# Reworking a Helical Minibinder against a RibD C-Terminal Domain

The target is a RibD C-terminal domain protein from Bacteroidales, a relative of the reductase part of an enzyme in riboflavin synthesis.

Target sequence: MATVQILAFITLDGYLAHRTTFPDLWGHPEKYGITRIREDALSRLDPEVSFISLTEWKRGHSGVYLAEATPETLPFTDSLLRFRMADELVLYILPCFQGEGSRLFEGSPDPSTWKLAGTRCFRGDVCRLHYRRVPGG

The site combines a greasy surface with a strongly basic one. F51, I52, F83 and M85 supply the oily part, while R59, R82, R84 and R133 supply positive charge, with D110 as an acidic neighbor. Exposed backbone at V49, F51, R82 and G136 offers further hydrogen-bonding partners.

The binder is a 90-residue helical minibinder that meets this site mainly through helices 1 and 2.

Starting binder sequence: DVELLDRIRGLLGAAHQEVGPRPDVERALEAYSRLNAARNDPEAALKAAEEFLRALGEIPPTSEKLRKILELIREAAEELIKIYEERARQ

Structures and binding effects here are all computed; none was measured. In each round, mutations were made to the best design so far, called the parent.

1. Applied to the parent, H to Y at position 16 together with N to L at position 36 was predicted to disfavor binding. In the parent, H16 on helix 1 rested against the target's F83, and N36 on helix 2 hydrogen-bonded to the target's R84. Neither new side chain could be placed reliably in the model. Leucine cannot replace asparagine's hydrogen bond, which may have contributed, but the two changes were not separated. The parent stayed as it was.

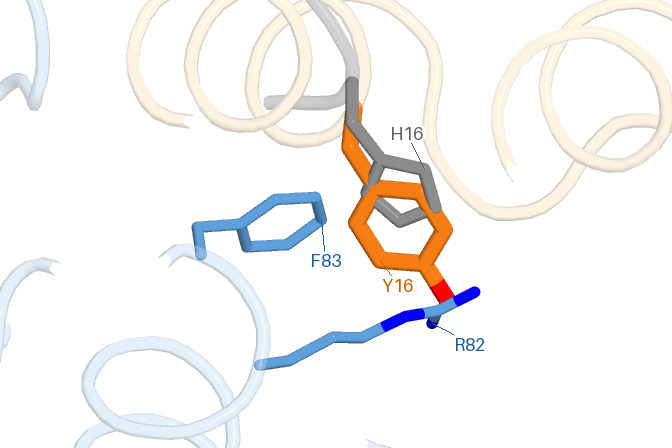
H to Y at position 16, with the target's R82 and F83; the old side chain is gray, the new one orange and the target's residues blue. These views use one predicted model apiece and draw its polar contacts as dashes; only those that persist from model to model count as bonds in the text.

2. Entry for Y to W at position 32; relative to the parent, predicted binding improved by a wide margin. This helix 2 residue faces the target's R84. Tyrosine had hydrogen-bonded to that arginine, whereas tryptophan lay against it, and the nearby bond from the binder's N36 to R84 disappeared. The likely gain is tryptophan's larger aromatic surface, which seems to have outweighed two lost hydrogen bonds. W32 was carried forward.

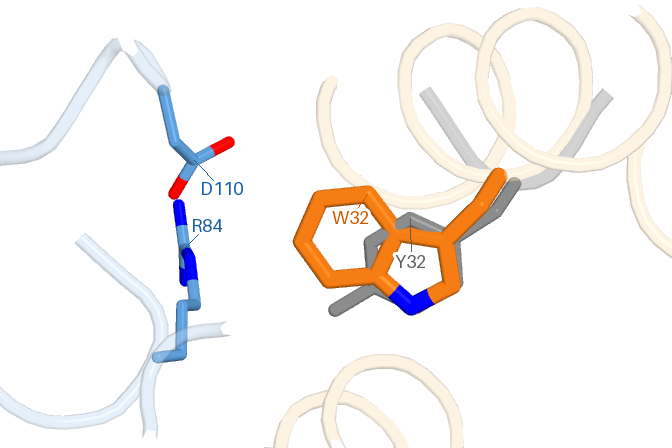
Y to W at position 32, with the target's R84 and D110.

3. It was through G to S at position 10 and R to K at position 39 that the binder was modified, and its predicted affinity for the target rose. Position 10, on helix 1, kept its backbone-to-backbone bond with the target's F83. The serine side chain added hydrogen bonds to the backbone of F83 and R84 and touched M85. On helix 2, K39 kept the bond R39 had made to the backbone of G136. A salt bridge from the binder's R7 to the target's E56 was lost. The new serine contacts are a plausible source of the gain, though neither mutation was tested alone. Both entered the parent.

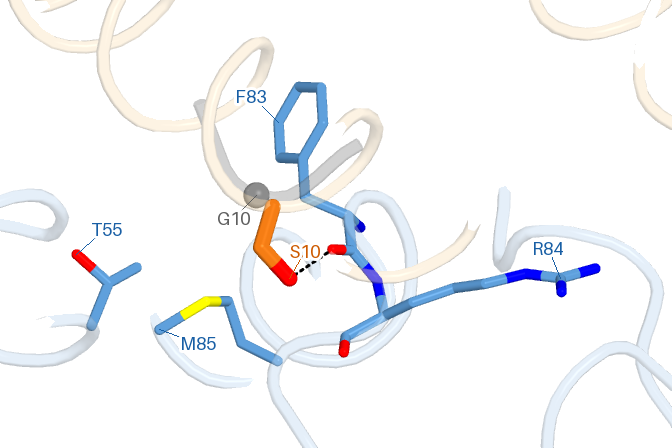
G to S at position 10, with the target's T55, F83, R84 and M85.

4. With R to Y at position 7 and S to V at position 10 adopted, the target was expected to be held more tightly. Both positions lie on helix 1. R7 had sat near the target's R59, two positive charges together; Y7 made only light contact with T55 and R59. V10 gave up the serine's side-chain hydrogen bonds but kept the backbone bond with F83 and the contact with M85. The binder's A14 lost its contact with F51. Relief of the charge repulsion at R59 may have helped, but the pair cannot be split. Both mutations were carried forward.

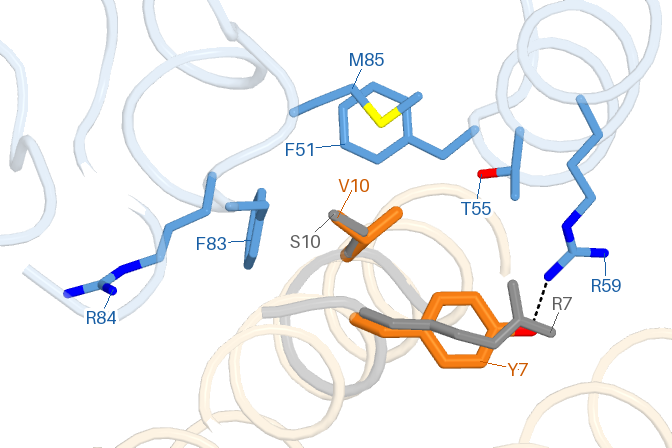
S to V at position 10 and R to Y at position 7, with the target's F51, T55, R59, F83, R84 and M85.

5. What L to M at position 29 did to binding, by prediction, was weaken it. L29, on helix 2, nestled against the target's F83. Methionine kept that contact and also reached R82, so the contacts alone do not explain the loss. The parent kept its leucine.

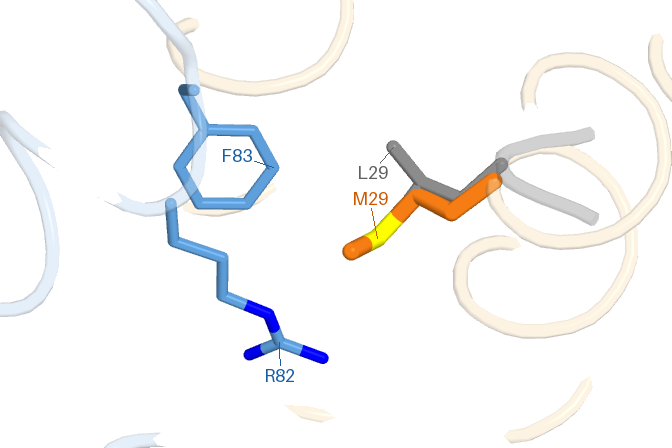
L to M at position 29, with the target's R82 and F83.

6. Once L to I at position 29 was made, the interaction with the target was predicted to be preserved much as in the parent. Isoleucine still covered F83, and the binder's L12 came to touch that phenylalanine as well. The two side chains are equally greasy and equal in size, which fits the near-tie. With no clear gain, L29 was retained.

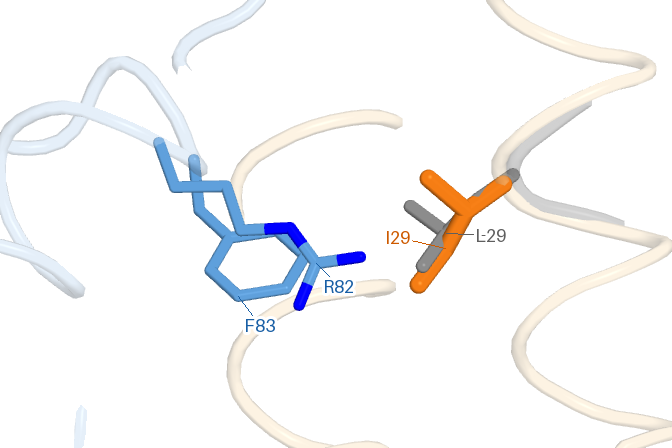
L to I at position 29, with the target's R82 and F83.

7. Applied to the parent, R to Q at position 9 was predicted to disfavor binding strongly. R9, on helix 1, formed a salt bridge with the target's D110, hydrogen-bonded to the backbone of R82, and lay along F83, R84 and D110, despite the like charge of R82 nearby. Q9 only grazed R82 and F83. The binder's D6 also lost its salt bridges to R84 and R133, and V2 its contact with G136, while V10 gained contacts with F51 and I52. Glutamine is uncharged and cannot form the salt bridge to D110, a probable cause. The parent was unchanged.

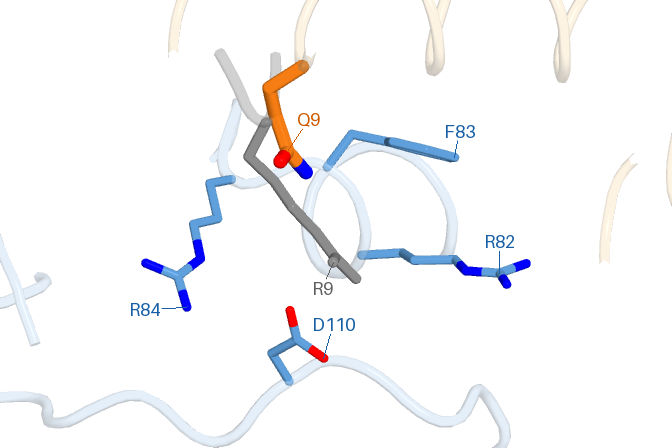
R to Q at position 9, with the target's R82, F83, R84 and D110.

8. Entry for I to Q at position 69; relative to the parent, predicted binding deteriorated sharply. I69, on helix 4, was seated against the target's I52, one oily side chain on another. Q69 made only slight contact there. A polar amide is a poor partner for isoleucine, which probably accounts for the drop. I69 stayed.

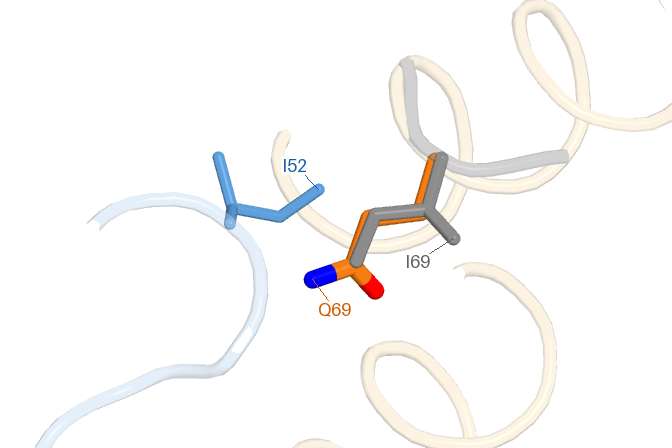
I to Q at position 69, with the target's I52.

9. It was through A to D at position 14 and Q to N at position 17 that the binder was modified, and its predicted affinity for the target fell steeply. On helix 1, A14 had touched I52, while Q17 had hydrogen-bonded to the backbone of V49 and F51 and covered S50 and F51. D14 found hydrogen bonds to the backbone of F51 and I52, but the shorter N17 turned to S79 instead. The whole binder shifted, and the D6 salt bridges to R84 and R133 were lost. Losing those may explain much of the fall, though the two mutations' shares are unknown. Neither was kept.

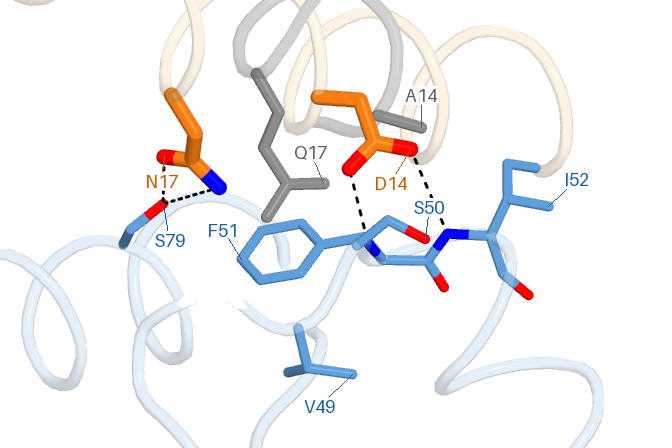
Q to N at position 17 and A to D at position 14, with the target's V49, S50, F51, I52 and S79.

10. With L to M at position 11 adopted, the target was expected to be held about equally tightly. L11, on helix 1, had only a slight contact with the target's I52. M11 rested more fully on I52 and also on T55. The extra contact brought no clear predicted benefit, perhaps because this is the fringe of the interface. The parent kept L11.

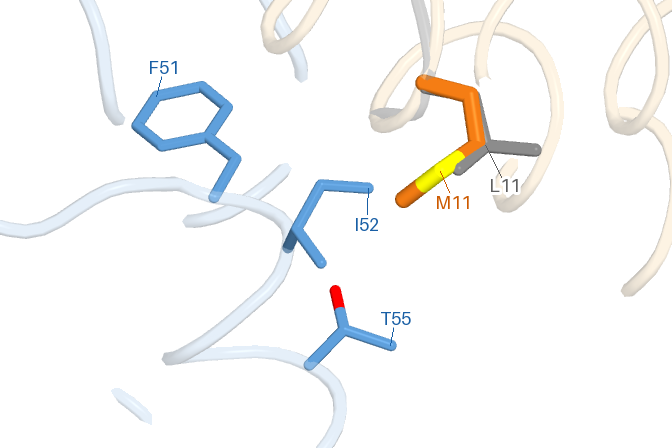
L to M at position 11, with the target's F51, I52 and T55.

11. What R to F at position 9 and Q to F at position 17 did to binding, by prediction, was weaken it greatly. The parent's R9 bridged to D110 and bonded to the backbone of R82; its Q17 bonded to the backbone of V49 and F51. Neither phenylalanine had a trustworthy position in the model. Phenylalanine's side chain can make none of those polar bonds, a reasonable explanation for the pair but not for either alone. The parent stood.

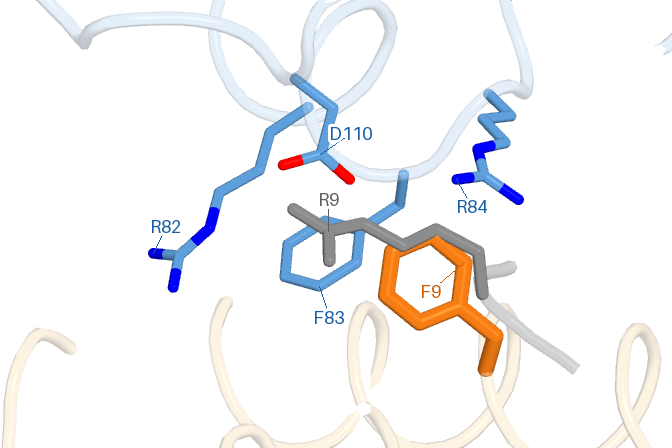
R to F at position 9, with the target's R82, F83, R84 and D110.

12. Once D to P at position 6 was made, the interaction with the target was predicted to be severely undermined. D6, near the start of helix 1, formed salt bridges with the target's R84 and R133 and hydrogen-bonded to the backbone of G136. P6 kept no lasting contact, and V2's touch on G136 and V10's backbone bond with F83 vanished too. Loss of a negative charge facing two arginines is the likeliest reason. D6 was retained.

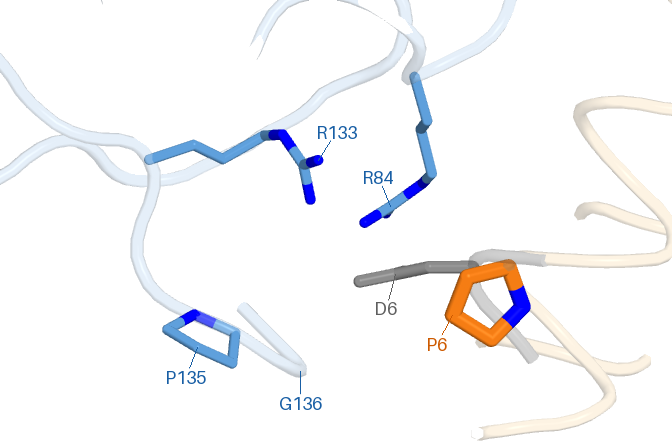
D to P at position 6, with the target's R84, R133, P135 and G136.

13. Applied to the parent, G to P at position 13 with L to M at position 72 was predicted to disfavor binding strongly. G13, within helix 1, made faint contact with F51 and F83; L72, on helix 4, had no steady contact with the target. Neither replacement could be placed dependably. Proline commonly disrupts helices, so it is the natural suspect, but the pair was not separated. The parent did not change.

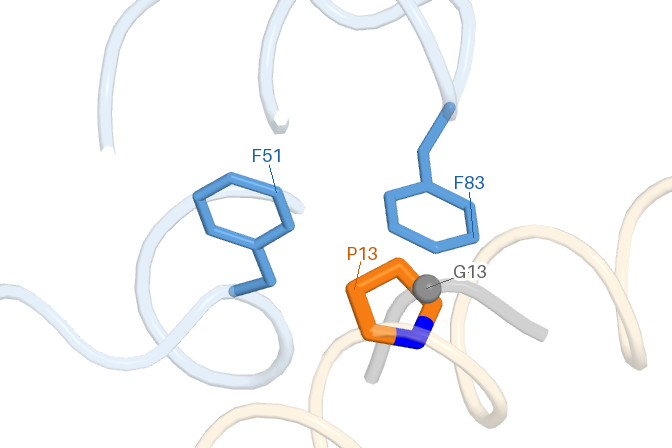
G to P at position 13, with the target's F51 and F83.

14. Entry for A to S at position 14; relative to the parent, predicted binding deteriorated. S14 kept the contact with I52 and added a hydrogen bond to its backbone, yet V10's backbone bond with F83 was lost. A polar hydroxyl beside an oily isoleucine may cost more than its new bond returns. A14 stayed.

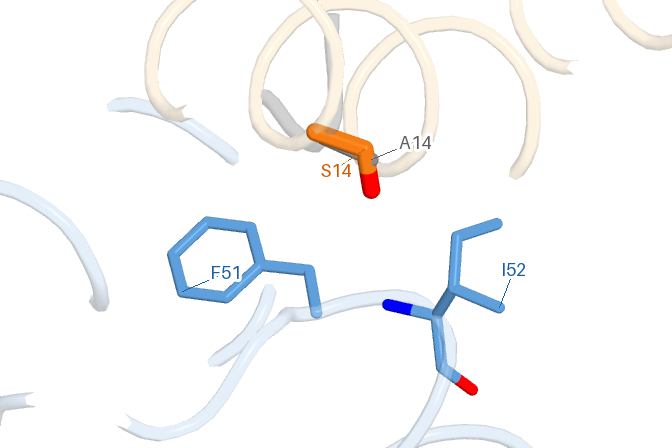
A to S at position 14, with the target's F51 and I52.

15. It was through V to R at position 10 and K to R at position 39 that the binder was modified, and its predicted affinity for the target fell. R10 reached T55, K58 and M85 and hydrogen-bonded to the backbone of R84, but V10's backbone bond with F83 was gone. R39 only skimmed G136 and G137, without K39's hydrogen bond. Y7 and A14 gained contacts. R10 also put positive charge near the target's K58 and R133, a likely penalty, though R39 may share the blame. The parent remained.

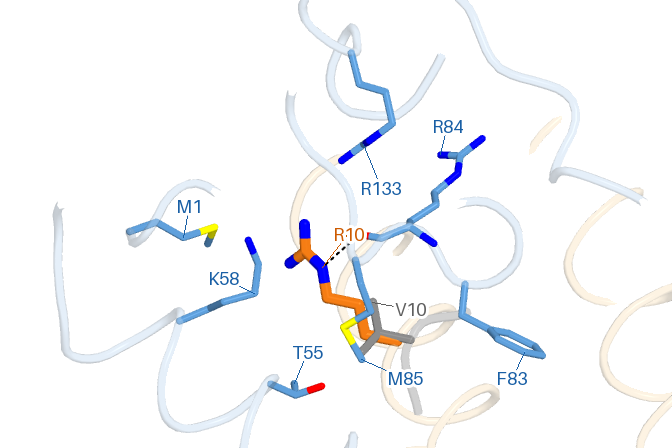
V to R at position 10, with the target's M1, T55, K58, F83, R84, M85 and R133.

16. With V to A at position 10 and N to F at position 36 adopted, the target was expected to be held more weakly. A10 still met M85 but lacked the backbone bond with F83. F36 covered R84, G136 and G137, where N36 had made only light contact. Elsewhere, D6 lost its bond to the backbone of G136 and I69 its contact with I52. Those losses may outweigh F36's added surface; the mutations were not separated. Neither was kept.

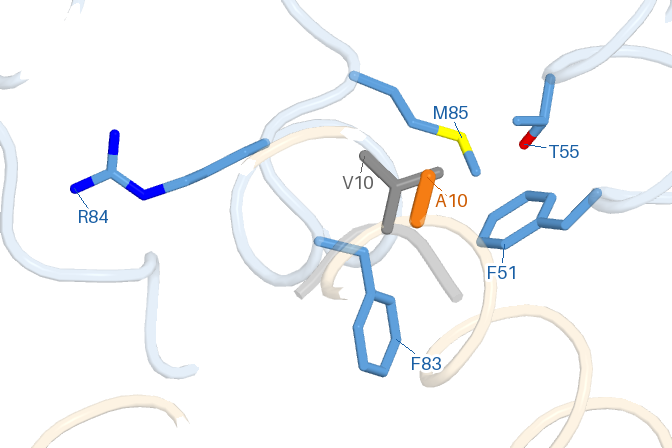
V to A at position 10, with the target's F51, T55, F83, R84 and M85.

17. What R to L at position 9 and L to H at position 29 did to binding, by prediction, was weaken it. L9 still covered F83 and R84 but had no charge to pair with D110. H29 touched R82 and F83 and hydrogen-bonded to D110, which did not rescue the design. The lost salt bridge is a likely factor, but the shares are unresolved. The parent held.

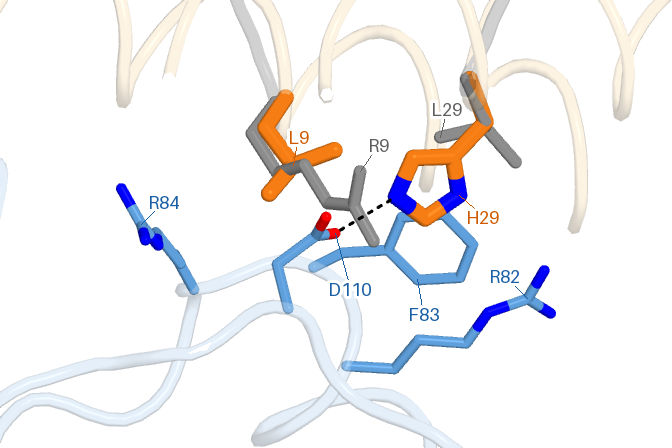
R to L at position 9 and L to H at position 29, with the target's R82, F83, R84 and D110.

18. Once W to D at position 32 and I to Y at position 69 were made, the interaction with the target was predicted to be severely undermined. D32 had no lasting contact, so the broad cover W32 gave R84 was lost. Y69 still met I52. V10's backbone bond with F83 and D6's bond to the backbone of G136 also went. Loss of the tryptophan surface is the more visible change, but Y69 cannot be cleared. Both were dropped.

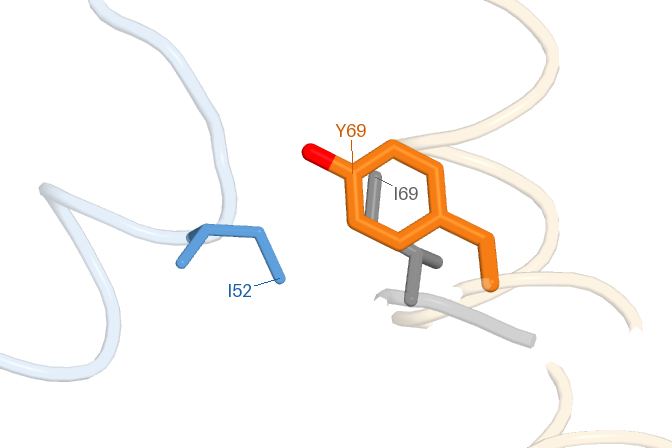
I to Y at position 69, with the target's I52.

19. Applied to the parent, L to K at position 29 was predicted to disfavor binding strongly. L29 had covered F83; the lysine had no reliable placement. Lysine brings a positive charge to a spot beside the oily F83 and the positive R82, a probable reason for the loss. The parent kept L29.

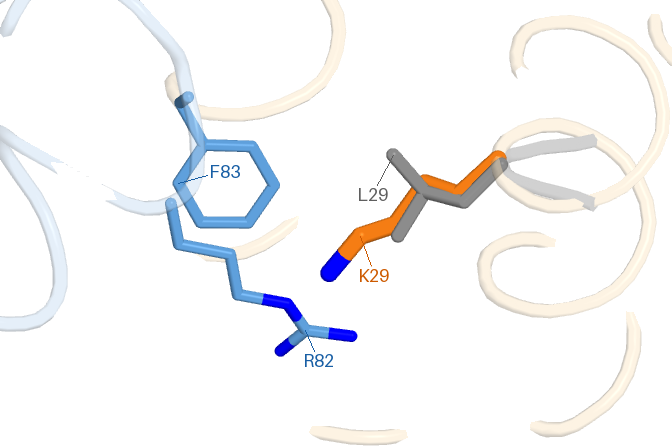
L to K at position 29, laid onto the parent's pose, with the target's R82 and F83.

The overall best by prediction was therefore the parent set in round 4, carrying Y7, V10, W32 and K39, and expected to bind far better than the starting design.

Final binder sequence: DVELLDYIRVLLGAAHQEVGPRPDVERALEAWSRLNAAKNDPEAALKAAEEFLRALGEIPPTSEKLRKILELIREAAEELIKIYEERARQ

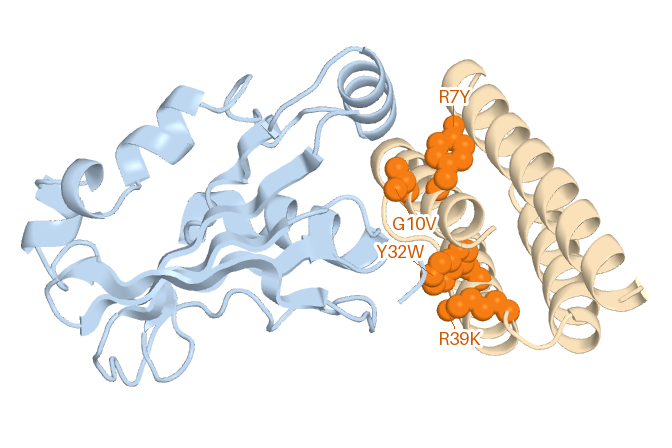
The whole final complex, with the target in pale blue, the binder in pale orange and the side chains that differ from the start as orange spheres.

What does this target want from a binder? The predictions favor charge placed precisely on helix 1: an acid at position 6 for the target's R84 and R133, and an arginine at position 9 for D110 and the backbone of R82. Every replacement tried at these positions was predicted to bind worse, though only Q9 and P6 were tested alone.

They also favor greasy cover. Leucine or isoleucine suits position 29 against F83, isoleucine suits position 69 against I52, and tryptophan at position 32 suits R84. Small, nonpolar alanine is preferred at position 14. Valine at position 10 fared best, but always alongside another mutation, so that preference is tentative, as are those for Q17, tyrosine at position 7 and lysine at position 39. Position 11 tolerates leucine or methionine.

What to avoid, on these predictions, is polar or charged side chains facing F83 and I52, and loss of the charges that pair with R84, R133 and D110. Added positive charge near the target's basic residues and proline within helix 1 also look risky. Finally, a new contact is not a gain in itself: M29, S14 and M11 each added one without any predicted improvement.